# Mutating a nanobody against a DUF1508 domain-containing protein

A tyrosine on one of the target's helices sits at the center of this site, where the starting nanobody surrounds it with aromatic and aliphatic side chains. The target is a DUF1508 domain-containing protein from Micromonosporaceae, possibly just one domain of it.

Target sequence: MTRVLPSPTELQWAFDEANKEAVGVAPGWFRAWPTAGEKWSVVNVRGATQIIVNHSREDDRHPNSWTVRALFGSHAVELRVGPYDTKEEATLVAQAVLSVAYAEIPR

Starting nanobody: QVQLQESGGGLVQAGGSLRLSCAASGRTSSIFYMGWFRKAPGKEREFVAAINLEYGNTYYADSVKGRFAFSRDNAKNTVYLQMNSLKPEDTAVYYCVAIDEFYSSDSEVPLKPYWGQGTQVTVSS

The two are predicted to dock like this:
Amino acid sequence: MTRVLPSPTELQWAFDEANKEAVGVAPGWFRAWPTAGEKWSVVNVRGATQIIVNHSREDDRHPNSWTVRALFGSHAVELRVGPYDTKEEATLVAQAVLSVAYAEIPR
Amino acid sequence: QVQLQESGGGLVQAGGSLRLSCAASGRTSSIFYMGWFRKAPGKEREFVAAINLEYGNTYYADSVKGRFAFSRDNAKNTVYLQMNSLKPEDTAVYYCVAIDEFYSSDSEVPLKPYWGQGTQVTVSS
């Protein structure tokens, strides 16, 4: 199945979204929403087994929206990028997060 | 399921050149990123070069800019790393990475990195 390619403007927007939450002190670090009881969280996306774009549930932090999560084995951490109204937006940002994390792309 | 097949490593004298290849096989139609990392003894794995397969943009670590060149064969999901002016500091195991966007259900889109087994590059003085 052939996917629709993003426009240059959409790609730049997605990179800007990813870079807003990247932590510049070391490669691959991104701000994440804290788990219960924590004030803040950062995770290294290079250590994740995968990134998942996920439609949230009513009882999630950002209900009825599209979020980007990093999986570390069986547990997931929601990244601070987003949330987004559409699967397409969230997917483009997730691709940008991985591209930034794995390529150290200047912004 | 993506399999990465690296080749082209070996022993070379300082100042020499090598060309690494990484071929992706299996379910490759949704790979959007391919890149190279290296691991030297006593050092952490570090980024070398990458390409965004959707737009063709390439990226390089500062330590290799001007010496290494990335290219691809669009028809085969194969990428190449031309390594020129090699230095002893380039000695490492070079790993290929590909990032796949697996097609979604109505509620999830997983994006998953796959790693090759590595190919040894040794640059002698």

Residues are numbered sequentially along each chain, without an antibody numbering scheme. The central tyrosine is target Tyr102. Nearby, the binder's CDR3 runs along a target strand, making backbone hydrogen bonds to Ile51, Val53 and His55, while CDR2 reaches the target's N-terminal loop.

Structures and outcomes alike are computed, so every verdict comes from a predicted interface and none from an experiment. Each step mutates the working design, the best one so far, and is compared with it.

Step 1. E108L/K112Q scores far below the working design, here the starting nanobody, and is dropped. Both positions lie in CDR3, where Glu108 rests against target Ile52 and Lys112 against target Gln50. The pair removes two charges from the segment that follows the target's strand. The variant cannot be placed reliably on the target, and this step alone cannot say which mutation is responsible.

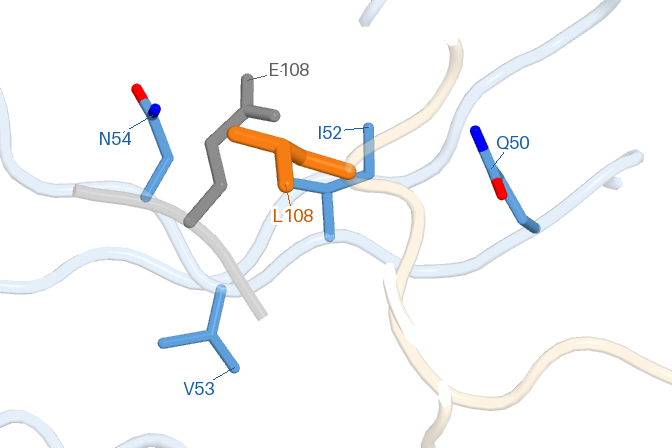
E108L overlaid on the earlier pose near target Gln50, Ile52, Val53 and Asn54, with the old side chain gray, the new one orange and target residues blue. Each close-up shows one of several predicted models, with close polar atoms joined by dashes; the discussion ignores those that don't recur across predictions.

Step 2. D106S also lands far below the working design. Asp106, in CDR3, only grazes target Trp66 and Lys87, yet with serine the predicted binding mode becomes uncertain. Such light contact does not explain the result. The carboxylate may help shape the loop or offset the lysine's positive charge.

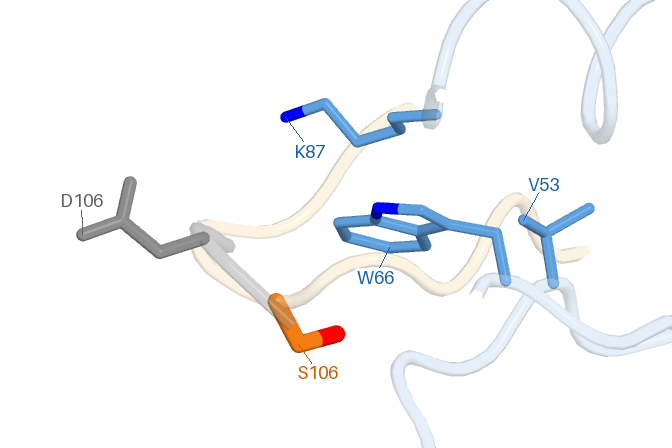
D106S overlaid on the earlier pose, with target Val53, Trp66 and Lys87.

Step 3. With F32L, the design scores far below the working one. Phe32 of CDR1 lies against Gln95 and Leu98 on a target helix. Leucine is still hydrophobic, but it is smaller and lacks a flat face. No dependable complex emerges, which suggests that this patch needs the ring's coverage.

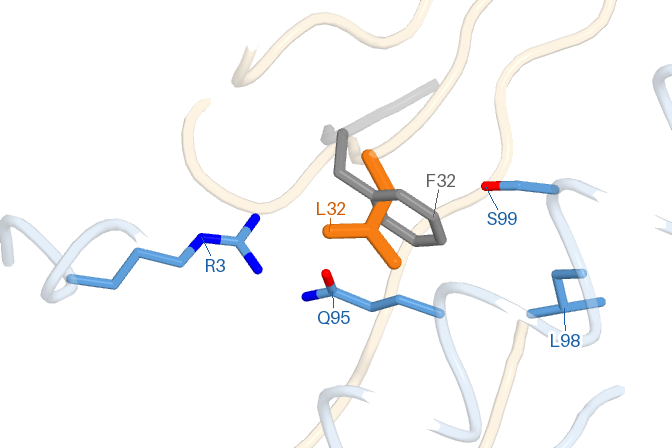
F32L overlaid on the earlier pose, with target Arg3, Gln95, Leu98 and Ser99.

Step 4. E108L on its own falls far below the working design. Leucine might seem a natural partner for target Ile52, which the binder's Glu108 already touches, but the variant has no well-defined placement. Glutamate can pack through its methylene groups while keeping a polar tip, a combination that may suit this spot. This mutation is enough to account for step 1, leaving the effect of K112Q unknown.

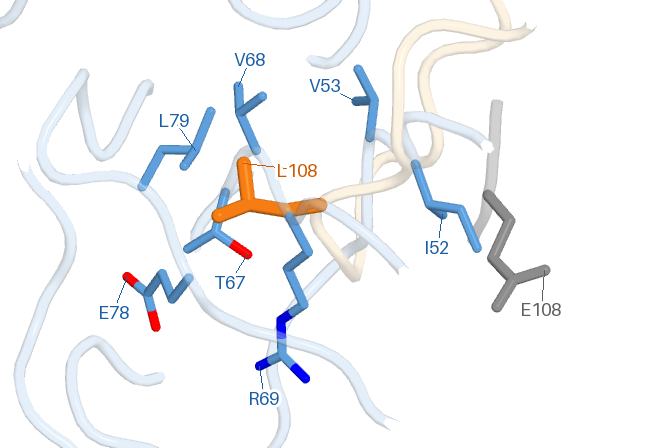
E108L overlaid on the earlier pose, with target residues including Ile52, Val53, Arg69 and Glu78.

Step 5. I99K scores far below the working design. Ile99, in CDR3, nestles against target Leu98 and Tyr102, in the hydrophobic middle of the site. With lysine there, the complex is no longer predicted with confidence. A likely reason is the cost of taking a charged group out of water and placing it among nonpolar neighbors.

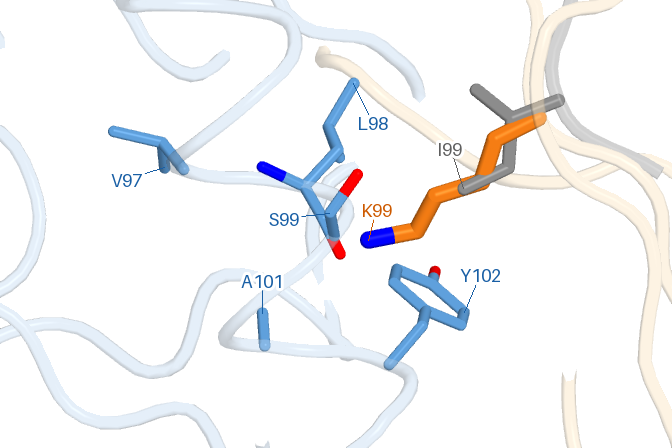
I99K overlaid on the earlier pose, with target residues including Leu98, Ser99 and Tyr102.

Step 6. N52D comes out far below the working design. Asn52 of CDR2 only brushes target Ser99. Aspartate has nearly the same shape, but adds a negative charge and cannot donate a side-chain hydrogen bond. The variant's placement is uncertain and the contacts offer little explanation, though the amide may support CDR2 itself.

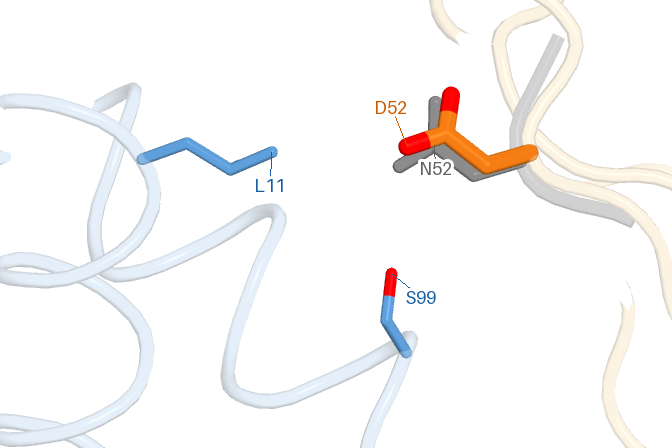
N52D overlaid on the earlier pose, with target Leu11 and Ser99.

Step 7. For L111S, the result is far below the working design. Leu111 does two jobs in CDR3: its backbone pairs with target Ile51, and its side chain fills the space between Ile51 and the target's helical Ala94, Gln95 and Leu98. Serine could still offer the backbone bond, but would probably leave that pocket mostly empty. No reliable arrangement of the two chains is found.

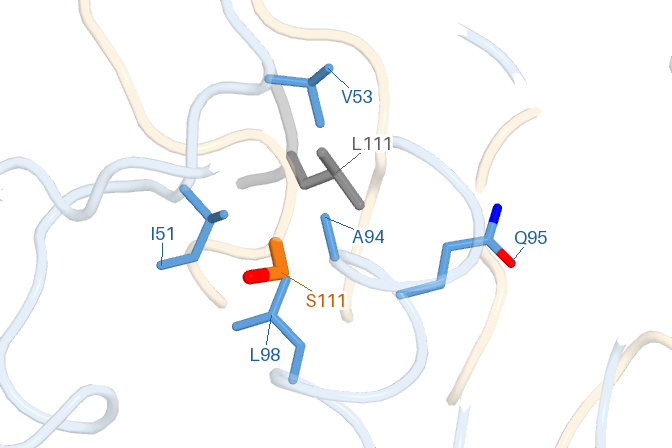
L111S overlaid on the earlier pose, with target Ile51, Val53, Ala94, Gln95 and Leu98.

Step 8. Y59A scores far below the working design. The ring of Tyr59, in CDR2, covers target Ala103 and Ile105, where a helix gives way to the C-terminal loop. Alanine is presumably too short to reach them, and the prediction no longer settles on a binding mode.

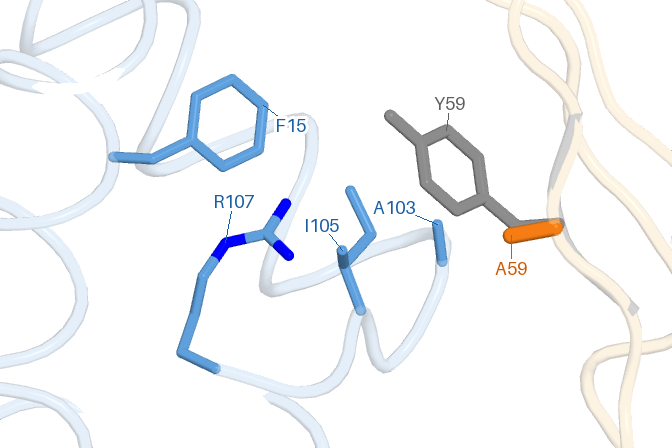
Y59A overlaid on the earlier pose, with target Phe15, Ala103, Ile105 and Arg107.

Step 9. Y103E puts the design far below the working one. The binder's Tyr103, in CDR3, has no consistent contact with the target, yet the glutamate variant cannot be positioned with confidence. Lost contacts therefore do not explain the drop. An indirect effect on the loop is possible in this sequence background.

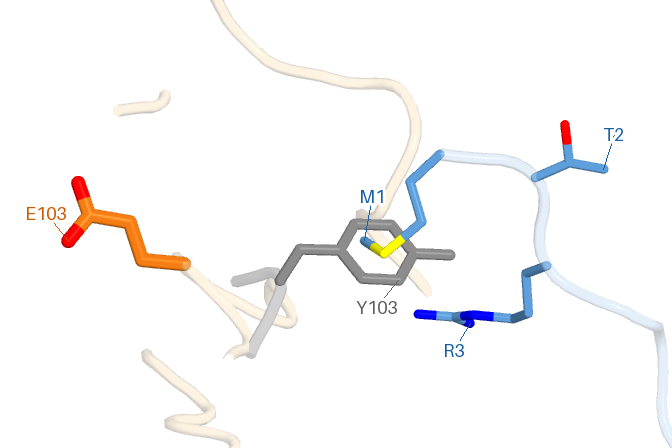
Y103E, with target Met1, Thr2 and Arg3.

Step 10. Y59L, too, scores far below the working design. Leucine keeps more hydrophobic bulk than alanine at the binder position facing target Ala103 and Ile105, but the complex is again poorly defined. Together, the two substitutions suggest that tyrosine's reach or flat shape matters here.

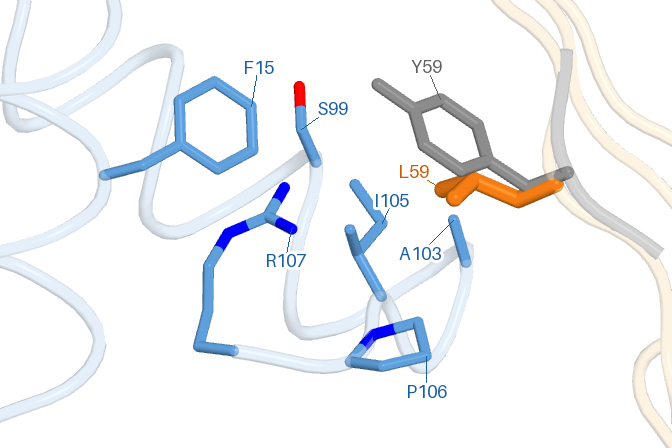
Y59L overlaid on the earlier pose, with target residues including Phe15, Ala103 and Ile105.

Step 11. P110R scores above the working design and replaces it. Pro110 of CDR3 makes only glancing contact with target Gln50, Ile51 and Ile52. Arginine hydrogen-bonds to Gln50 and lies against Ile52, making use of both its polar tip and its long stem. Removing proline may also help the loop follow the target's strand. Elsewhere, binder Asp106 gains a backbone hydrogen bond to target Lys87, while packing is lost between binder Phe32 and target Leu98 and between binder Val109 and target Val53.

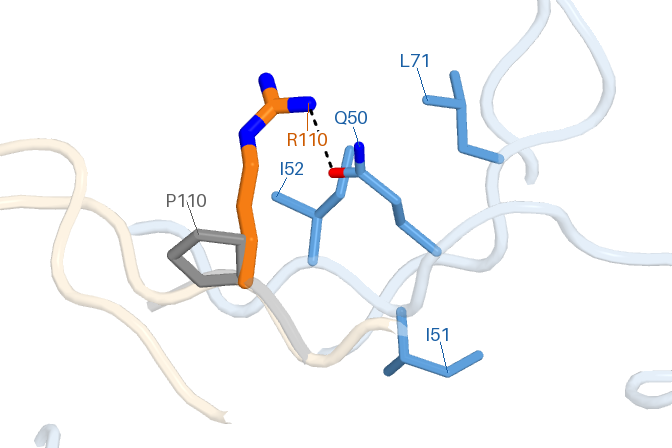
P110R, with target Gln50, Ile51, Ile52 and Leu71.

Step 12. L111F lifts the design above the working one and is carried forward alongside Arg110. Phenylalanine keeps leucine's backbone bond to target Ile51 and touches the same four target residues: Ile51, Ala94, Gln95 and Leu98. Since the partners are unchanged, the gain plausibly comes from filling the pocket more completely, consistent with serine's poor showing there. Binder Phe32 also regains its contact with target Leu98, although binder Tyr33 loses contact with target Ser99.

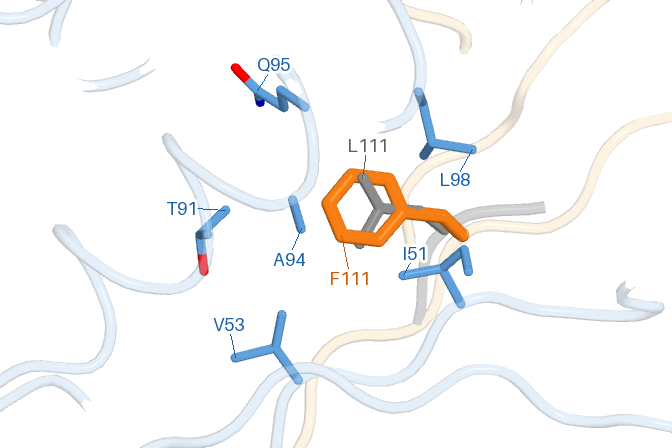
L111F, with target Ile51, Val53, Thr91, Ala94, Gln95 and Leu98.

Step 13. Y33I/F111L scores far below the working design. Tyr33 of CDR1 both leans on target Tyr102 and hydrogen-bonds to its backbone, a bond that isoleucine's side chain cannot make. F111L returns the smaller residue to the pocket, and the variant has no trustworthy placement. It differs from the step 11 design only by Y33I, so the loss of a defined complex points to Tyr33.

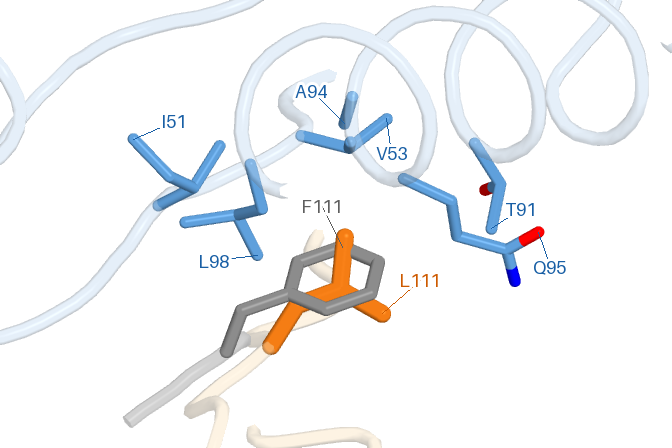
F111L, with target Ile51, Val53, Thr91, Ala94, Gln95 and Leu98.

Step 14. Y55F/P113W ends up far below the working design. In CDR2, Phe55 keeps the tyrosine's contacts with target Pro6 and Leu11 but loses Leu5. In CDR3, Pro113 only skims target Ala48, Thr49 and Tyr102, whereas tryptophan presses against all three, reaches Gln50, Ile51 and Leu98, and hydrogen-bonds to Tyr102. More contact evidently does not guarantee a better design. The bulky ring may crowd the site, or the loop may need proline's rigidity, but neither mutation is tested alone.

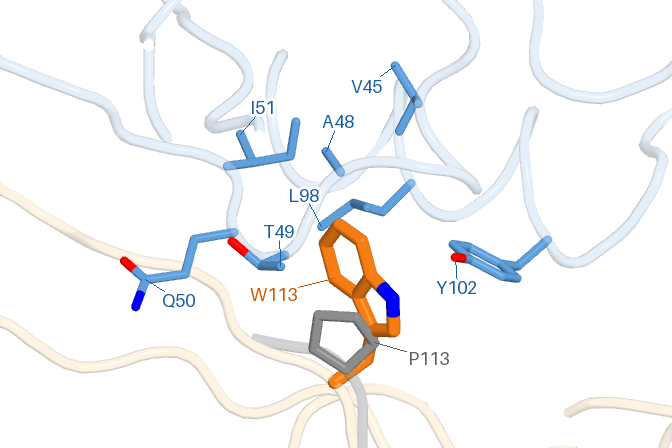
P113W, with target residues including Ala48, Thr49, Gln50, Ile51, Leu98 and Tyr102.

Step 15. E54D scores about level with the working design, so Glu54 stays. This CDR2 glutamate forms a salt bridge with target Arg3 and packs against Arg3 and Leu5. The shorter aspartate gives up the packing but keeps the bridge, suggesting that charge counts for more than length here.

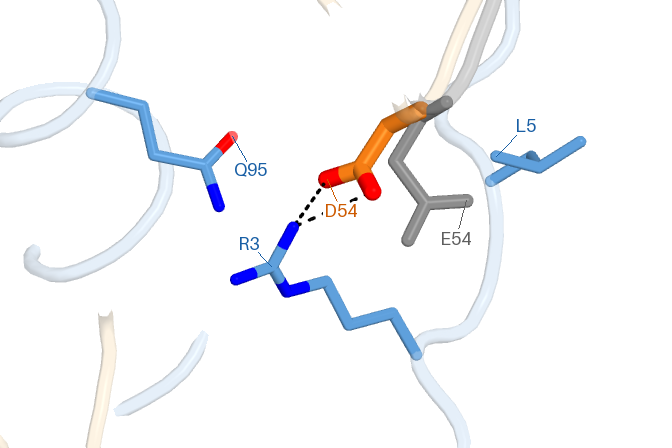
E54D, with target Arg3, Leu5 and Gln95.

Step 16. Y55V/Y103E scores above the working design, and both mutations are kept. Binder Val55 still contacts target Pro6 and Leu11, though not Leu5, so an aromatic ring appears dispensable there. In CDR3, Glu103 forms a salt bridge with target Lys87, which Tyr103 only grazed. That bridge is a tempting explanation, but Y103E alone scored far below the start in step 9. Its effect may depend on Val55, Arg110 or Phe111, and the gain can only be credited to the pair.

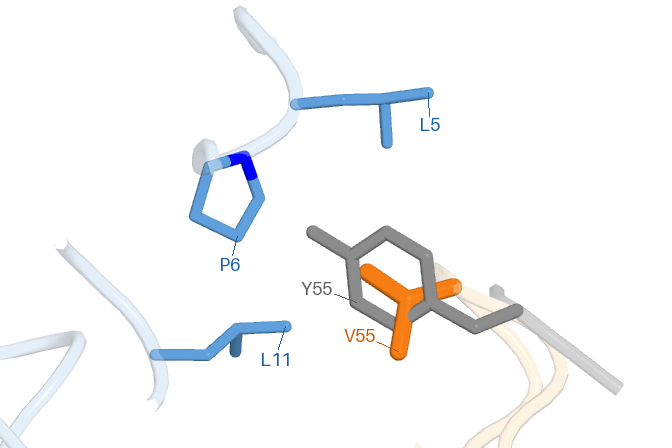
Y55V, with target Leu5, Pro6 and Leu11.

Step 17. D106S/F111L drops far below the working design. Binder Ser106 lacks aspartate's backbone hydrogen bond to target Lys87 and only brushes Trp66 and Lys87. Binder Leu111 keeps the backbone bond to target Ile51 but no longer packs against it. Other links disappear too: binder Phe32 with target Leu98, and the hydrogen bonds from binder Tyr33 to target Tyr102 and from binder Glu54 to target Gln95. Steps 2 and 12 suggest that both mutations may contribute, though their shares are unknown.

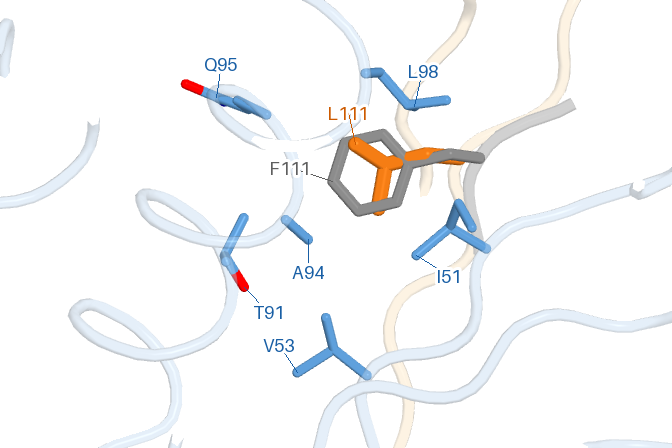
F111L, with target Ile51, Val53, Thr91, Ala94, Gln95 and Leu98.

The best design is the one from step 16, carrying Y55V/Y103E/P110R/L111F. It scores far above the start and has a confidently predicted interface, though whether it really binds is unknown.

Final nanobody: QVQLQESGGGLVQAGGSLRLSCAASGRTSSIFYMGWFRKAPGKEREFVAAINLEVGNTYYADSVKGRFAFSRDNAKNTVYLQMNSLKPEDTAVYYCVAIDEFESSDSEVRFKPYWGQGTQVTVSS

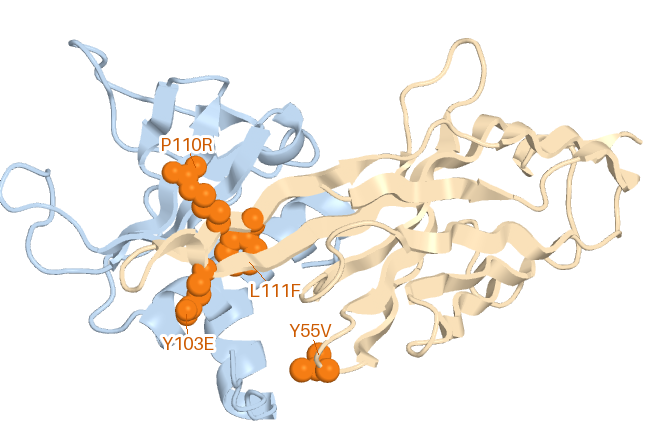
The whole final complex, with the target pale blue, the binder pale orange and side chains that differ from the start as orange spheres.

For this target, the predictions favor a hydrophobic enclosure around its Leu98 and Tyr102. The binder supplies this with Phe32, Tyr33, Val97, Ile99 and Pro113, joined by framework Phe37 and Trp115. Binder Tyr33 adds a hydrogen bond, and binder Tyr59 extends the cover to target Ile105.

They also favor a CDR3 that pairs with the target's strand through the backbones of positions 107, 109 and 111. Binder position 111 wants a large hydrophobic side chain, with phenylalanine the best tried, and position 110 does better with arginine's long stem and polar tip than with proline. Around the rim, the favored design places acidic residues near target Arg3 (binder positions 54 and 101) and target Lys87 (binder positions 103 and 106), although Glu103 is supported only together with the other retained mutations.

The predictions argue against replacing the binder's rings at 32, 33 and 59 with smaller aliphatic side chains, adding charge at 52 or 99, shrinking 111, or trading Asp106 for serine or Glu108 for leucine. Extra bulk at 113 is suspect as well, though it was tried only in combination.